Biochemist: How does a small binder grip a surface where arginines and histidines are mixed with glutamates and serines, leaving little that is greasy? That is the problem with this HTH MarR-type domain-containing protein.

The target's sequence is: MDAQPRWLDPEQKAAWDSFIRMQETLIGRLSRRVHIDSGMSAADYTVLVSLTERGNGRMRFLDLAKLVEWEKSRMSHQVTRMAKRGLVAREECPDDGRGAFVVATPAGYKAIEEAAPQHVEHVRRLFIDALTPNQLNTLGRLSQRILDHMEKQPD

The starting minibinder is: KKVLVGKKYNLSDELKSEIYSKIYSKSHDLREEIKEVIEESEDLEFDSLEEMISYLSKKMDEAESAKNYDKAEIAENIMVILFQILEKE

Structural biologist: It can pair charges, make hydrogen bonds and lie against the flat or aliphatic parts of polar side chains. Initially its third and fourth helices face the target's Arg32, His35, Arg74, His77 and Arg81. All the structures and binding effects here are computed predictions, not laboratory measurements.

Biochemist: What does E76H+M79T do, in the binder's fourth helix?

Structural biologist: The modelled interaction gets much weaker, with no reliable placement of the binder. Glu76 originally grazes the target's Ser41, Ala43, Arg74 and Gln78, while Met79 rests on its His77. Losing an acid near an arginine or shortening the methionine could each be costly.

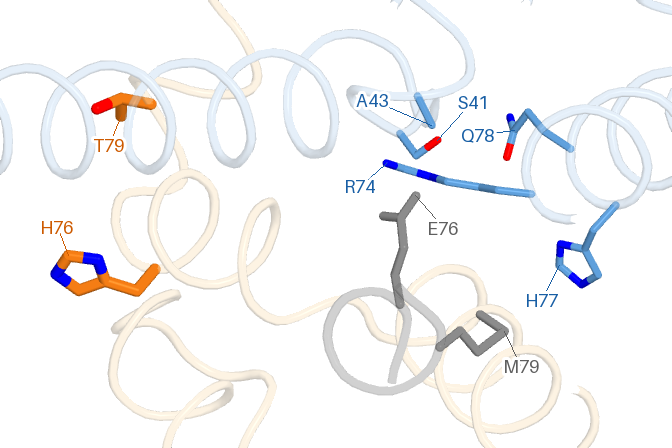
E76H+M79T, overlaid on the earlier pose near target Ser41, Arg74 and His77, with old side chains gray, new ones orange and target residues blue. In every panel, a dashed line is a polar contact in that particular model; the text counts only contacts that most of the models share.

Biochemist: And V80D+F83N, on the same helix?

Structural biologist: The calculation strongly disfavors it and finds no convincing arrangement. Val80 lies against the target's Arg74, and Phe83 spans its Ser73, Arg74 and His77. Small polar replacements probably cannot supply that nonpolar cover.

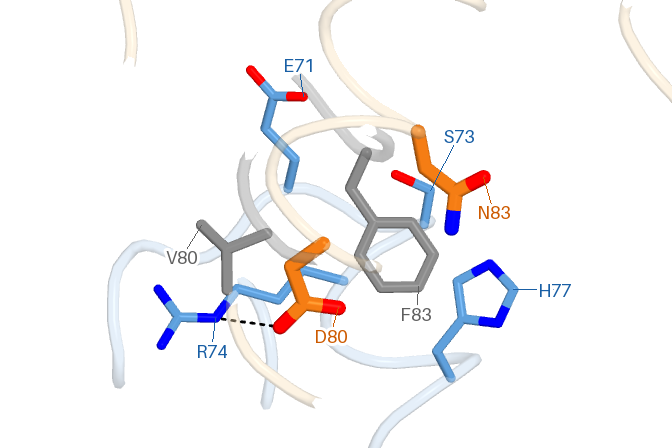
V80D+F83N beside target Ser73, Arg74 and His77.

Biochemist: What about E32D+Q84R?

Structural biologist: The prediction is essentially unchanged, so the starting design stays. Binder position 32, in the second helix, has no lasting contact with either acid. In the fourth helix, Arg84 only brushes the target's Glu71, as glutamine does.

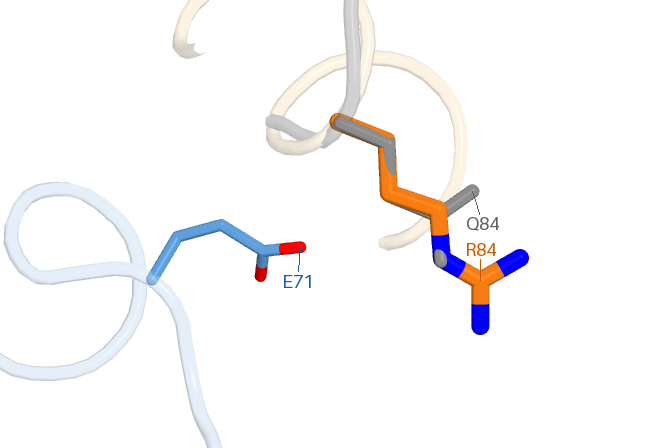
Q84R near target Glu71.

Biochemist: How does S54D+Q84K fare?

Structural biologist: It comes out ahead in the prediction and becomes the best design so far. Lys84 forms a salt bridge with the target's Glu71, which arginine did not, so positive charge alone seems insufficient. Asp54, in the third helix, now skims the target's His77. Binder Ser57 gains a hydrogen bond to target Arg81, while Met79 eases away from His77. The bridge is a plausible cause, though Asp54 may contribute.

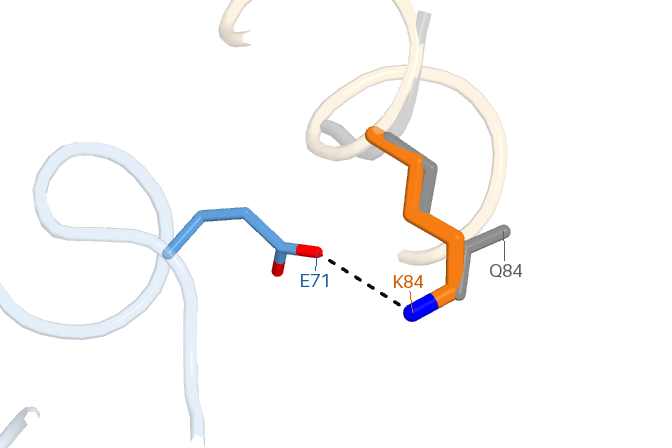
Q84K near target Glu71.

Biochemist: With those kept, what happens with E64A+E87K?

Structural biologist: The predicted effect is strongly negative, and the binder's position becomes uncertain. Glu64, in the third helix, hydrogen-bonds to the target's His35 and pairs with its Arg81; alanine can do neither. Glu87, near the end of the fourth helix, touches target Glu71. Lysine looks complementary there, but any benefit fails to rescue the pair.

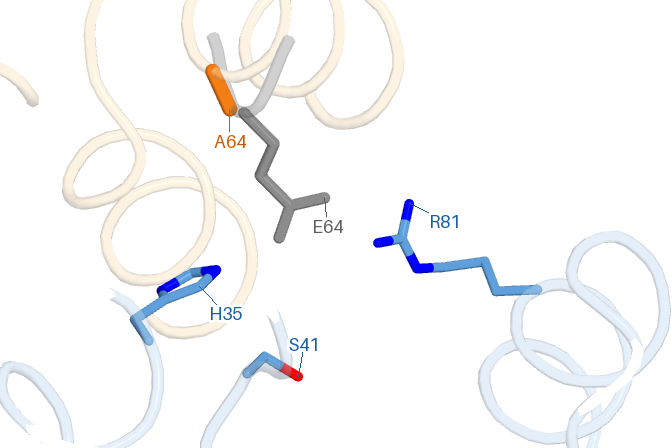
E64A, overlaid on the earlier pose near target His35, Ser41 and Arg81.

Biochemist: And L30S+K84Y+E87N?

Structural biologist: That candidate is predicted to bind worse. Tyr84 gives up the salt bridge and only grazes the target's Glu71, which Asn87 still touches. Loop position 30 has no steady contact before or after. Binder Ser57 also loses its hydrogen bond to target His77. These losses seem to outweigh new contacts from binder Lys26 and Glu73 to target Glu24 and Ser31, respectively.

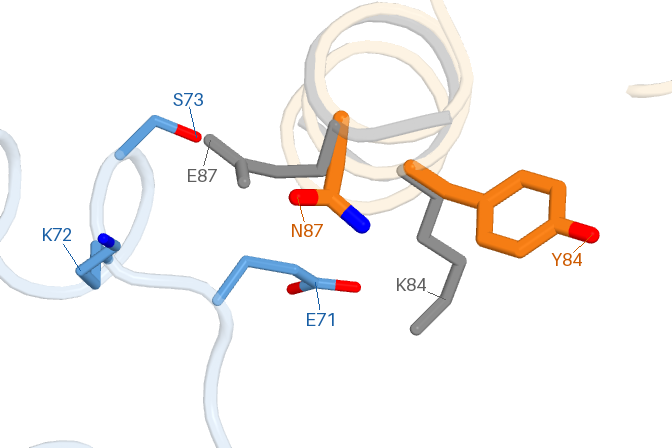
K84Y+E87N beside target Glu71, Lys72 and Ser73.

Biochemist: What comes of L30V+L86V?

Structural biologist: It falls far behind in the prediction. Neither residue at binder position 30 holds the target, and Val86 loses only a faint touch on target Ser73. The contacts do not explain so large a drop. Valine's poorer fit to a helix might matter at position 86.

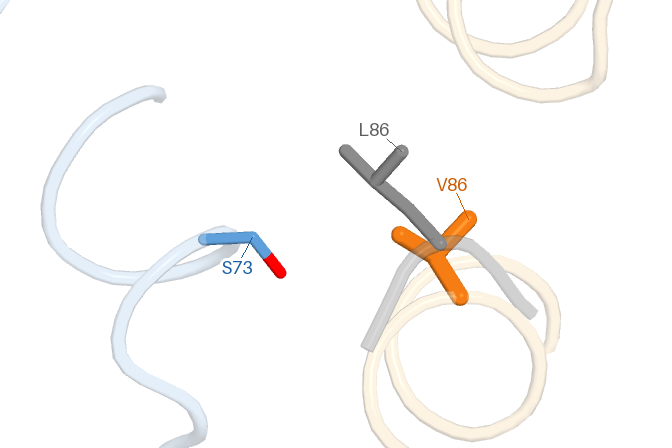
L86V near target Ser73.

Biochemist: How about I53L+E64K+D70S?

Structural biologist: The modelled interaction weakens sharply, leaving no trustworthy pose. In the best design so far, Ile53 in the third helix touches target His77, and Asp70 in the fourth pairs with target Arg32. Serine removes that charge, while Lys64 puts a positive group where glutamate meets the target's Arg81. Both changes plausibly clash with this basic surface's needs.

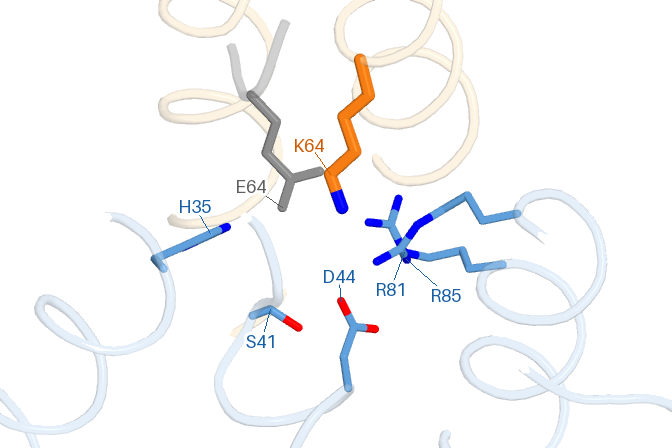
E64K, overlaid on the earlier pose near target His35, Asp44, Arg81 and Arg85.

Biochemist: What does H28E+M60D+F83E give?

Structural biologist: It is heavily disfavored by the calculation, and no dependable complex emerges. Binder His28, in a loop, leans on target Arg32; Met60, in the third helix, leans on target Arg81; and Phe83 covers the patch around target His77. Acids may seem natural near arginines, but these replace side chains that offer contact surface, and burying charge is costly.

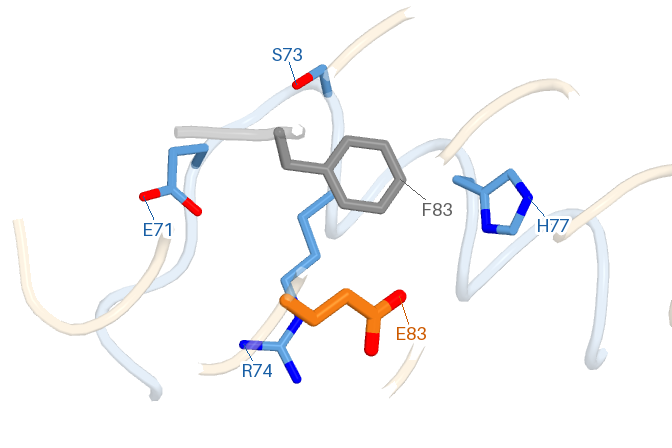
F83E, overlaid on the earlier pose near target Ser73, Arg74 and His77.

Biochemist: And S27F+E73V?

Structural biologist: The modelled interaction gets stronger, making this the best design so far. In the loop after the first helix, Ser27 touches target Thr25, whereas Phe27 lies across target Gly28 and Arg32. Glycine's lack of a side chain probably leaves room for the ring. Binder position 73, in the fourth helix, trades a salt bridge with Arg32 for valine's contact with target His35. Binder Asp29 now pairs with Arg32, and Ser25 and Lys26 engage target Glu24, although Ser57 loses its bond to target Arg81. Either mutation could drive the gain.

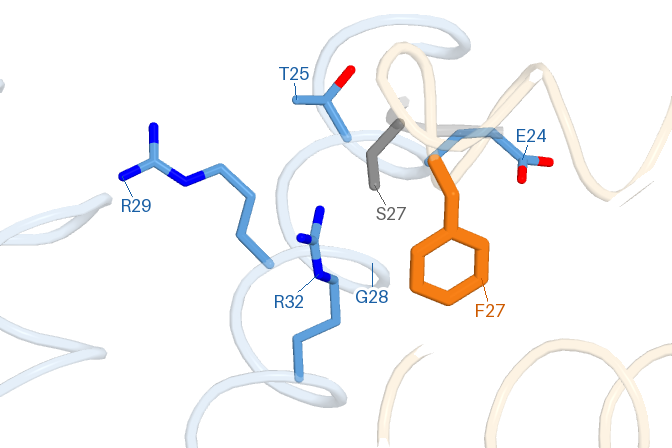
S27F beside target Thr25, Gly28 and Arg32.

Biochemist: From there, what does K26L+F27I do?

Structural biologist: Predicted binding is much worse. Lys26, ending the first helix, rests against target Glu24, while leucine merely skims it and Gly28. Ile27 keeps only a trace of the ring's contact with target Arg32, and Asp29 loses its bridge to that arginine. Hydrophobicity alone apparently cannot replace the original shapes and charge.

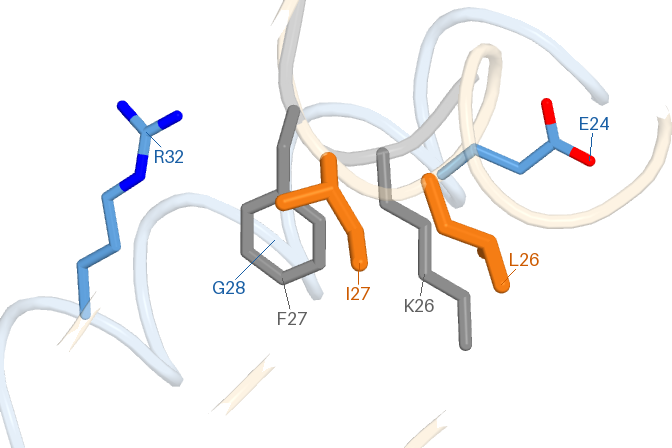
K26L+F27I beside target Glu24, Gly28 and Arg32.

Biochemist: What about E76D+F83I?

Structural biologist: The calculation puts it far behind. Asp76 grazes target Ser41 and Ala43 much as glutamate does. Ile83 keeps target Arg74 but loses Ser73 and His77, and a new hydrogen bond from binder Glu87 to that serine does not compensate. The missing ring is the more visible explanation, though the shorter acid may matter too.

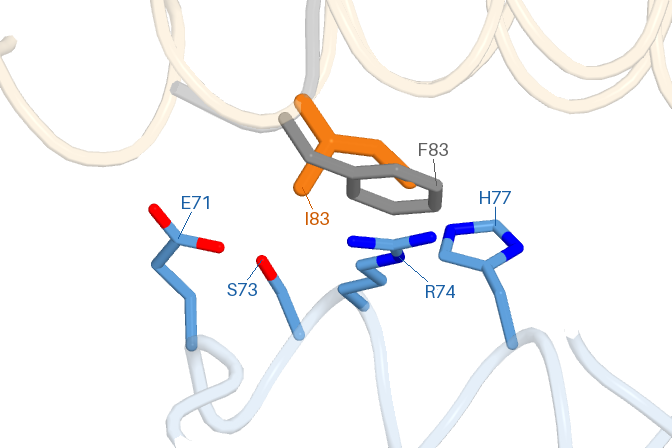
F83I beside target Ser73, Arg74 and His77.

Biochemist: And V5N+M60Q+V80A?

Structural biologist: The predicted effect is positive, and it takes over as the best design so far. Loop position 5 stays clear of the target. Gln60 keeps methionine's contact with target Arg81, so a neutral polar chain of similar length seems acceptable. Ala80 withdraws to a light touch on target Arg74, while binder Glu76 settles against target Ala43. The smaller alanine may let the helix seat differently, but no mutation is isolated.

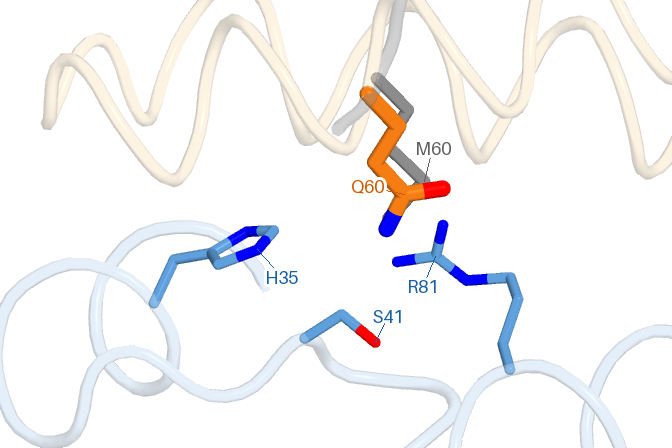
M60Q near target His35, Ser41 and Arg81.

Biochemist: With those in place, how does E76Y+M79I do?

Structural biologist: The modelled interaction is far weaker. Glu76 now hydrogen-bonds to target Ser41; tyrosine gives that up, lying against target Ala42 and Ala43 and bonding to Arg74. Ile79 loses methionine's slight contact with target His77, which binder Ile53 picks up. Binder Glu64 also loses its salt bridge to target Arg81, suggesting that a local gain disturbs contacts farther away.

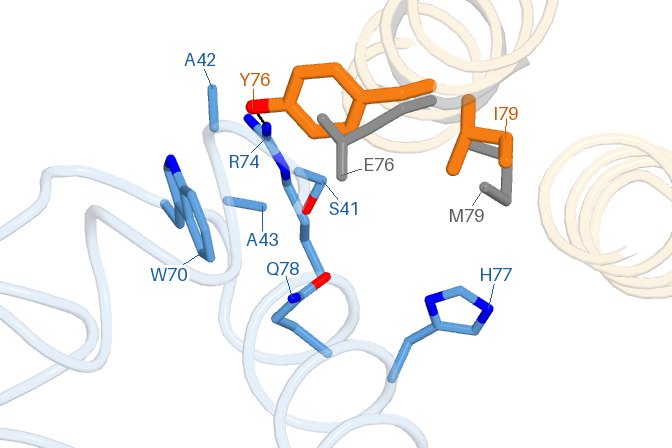
E76Y+M79I near target Ser41, Ala42, Ala43, Arg74 and His77.

Biochemist: What happens with K26H+L30Y?

Structural biologist: It comes out behind in the prediction. His26 still touches target Glu24 and adds target Ile27. Leu30 by now rests on target Arg32, and tyrosine adds a hydrogen bond there. However, binder Phe27 and Asp29 both lose hold of that arginine, so the new bond may come at its neighbors' expense.

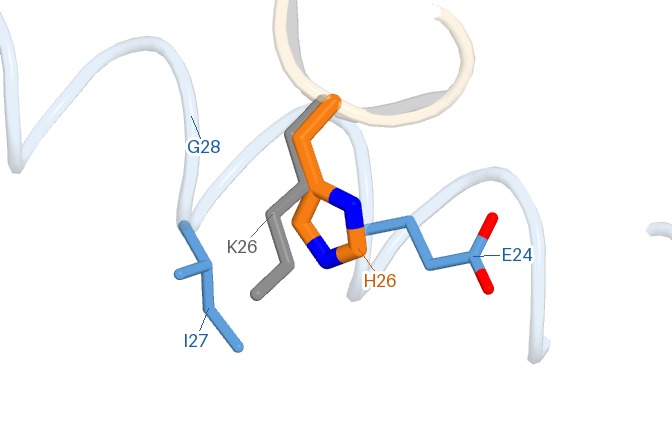
K26H beside target Glu24, Ile27 and Gly28.

Biochemist: And E76Y+F83I?

Structural biologist: The calculation disfavors it by a wide margin and cannot place the binder reliably. It removes both the glutamate bonded to target Ser41 and the ring covering target Ser73, Arg74 and His77. Each mutation also appears in another weak candidate, but neither appears alone.

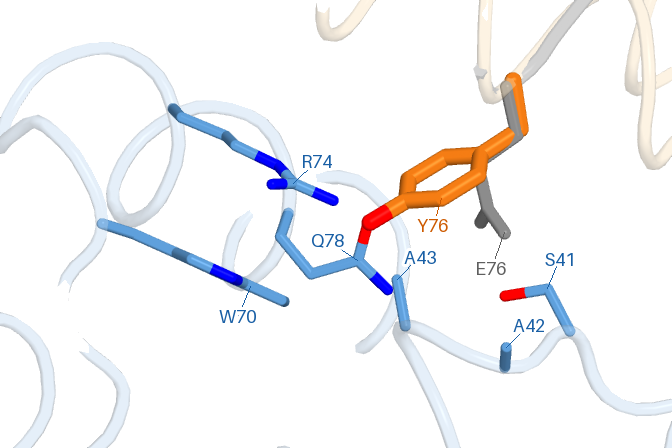
E76Y, overlaid on the earlier pose near target Ser41, Ala43 and Arg74.

Biochemist: Which design is best overall?

Structural biologist: The one carrying V5N+S27F+S54D+M60Q+E73V+V80A+Q84K. It is predicted to bind far better than the start, with a confidently modelled interface.

Its sequence is: KKVLNGKKYNLSDELKSEIYSKIYSKFHDLREEIKEVIEESEDLEFDSLEEMIDYLSKKQDEAESAKNYDKAVIAENIMAILFKILEKE

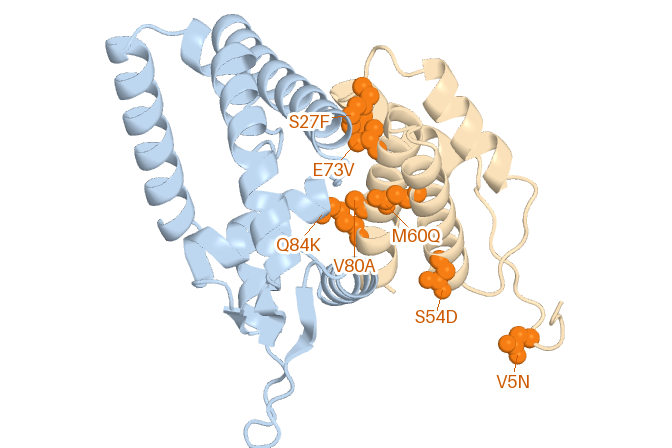
The final complex, with the target pale blue, the binder pale orange and side chains that differ from the start as orange spheres.

Biochemist: So what does this target want from a binder?

Structural biologist: The predictions favor aromatic cover among well-placed charges. Binder Phe83 spans target Ser73, Arg74 and His77, Phe27 covers target Gly28, Ser31 and Arg32, and Tyr69 meets target His35 and Ile36. Binder Asp29 and Asp70 pair with target Arg32, flanked by nonpolar Leu30 and Val73. Binder Asp61 and Glu64 pair with target Arg81, supported by Ser57 and neutral Gln60. At the other polar sites, the predictions favor binder Glu76 at target Ser41, Lys84 at target Glu71, and Ser25 and Lys26 at target Glu24. Small alanine suffices at binder position 80.

They disfavor candidates that replace either phenylalanine, remove the acid at binder position 64, alter Glu76 or swap out Leu30. Because the mutations come in groups, those individual preferences remain inferences. Above all, the predictions argue against adding a contact at the cost of existing ones around the target's Arg32 and Arg81.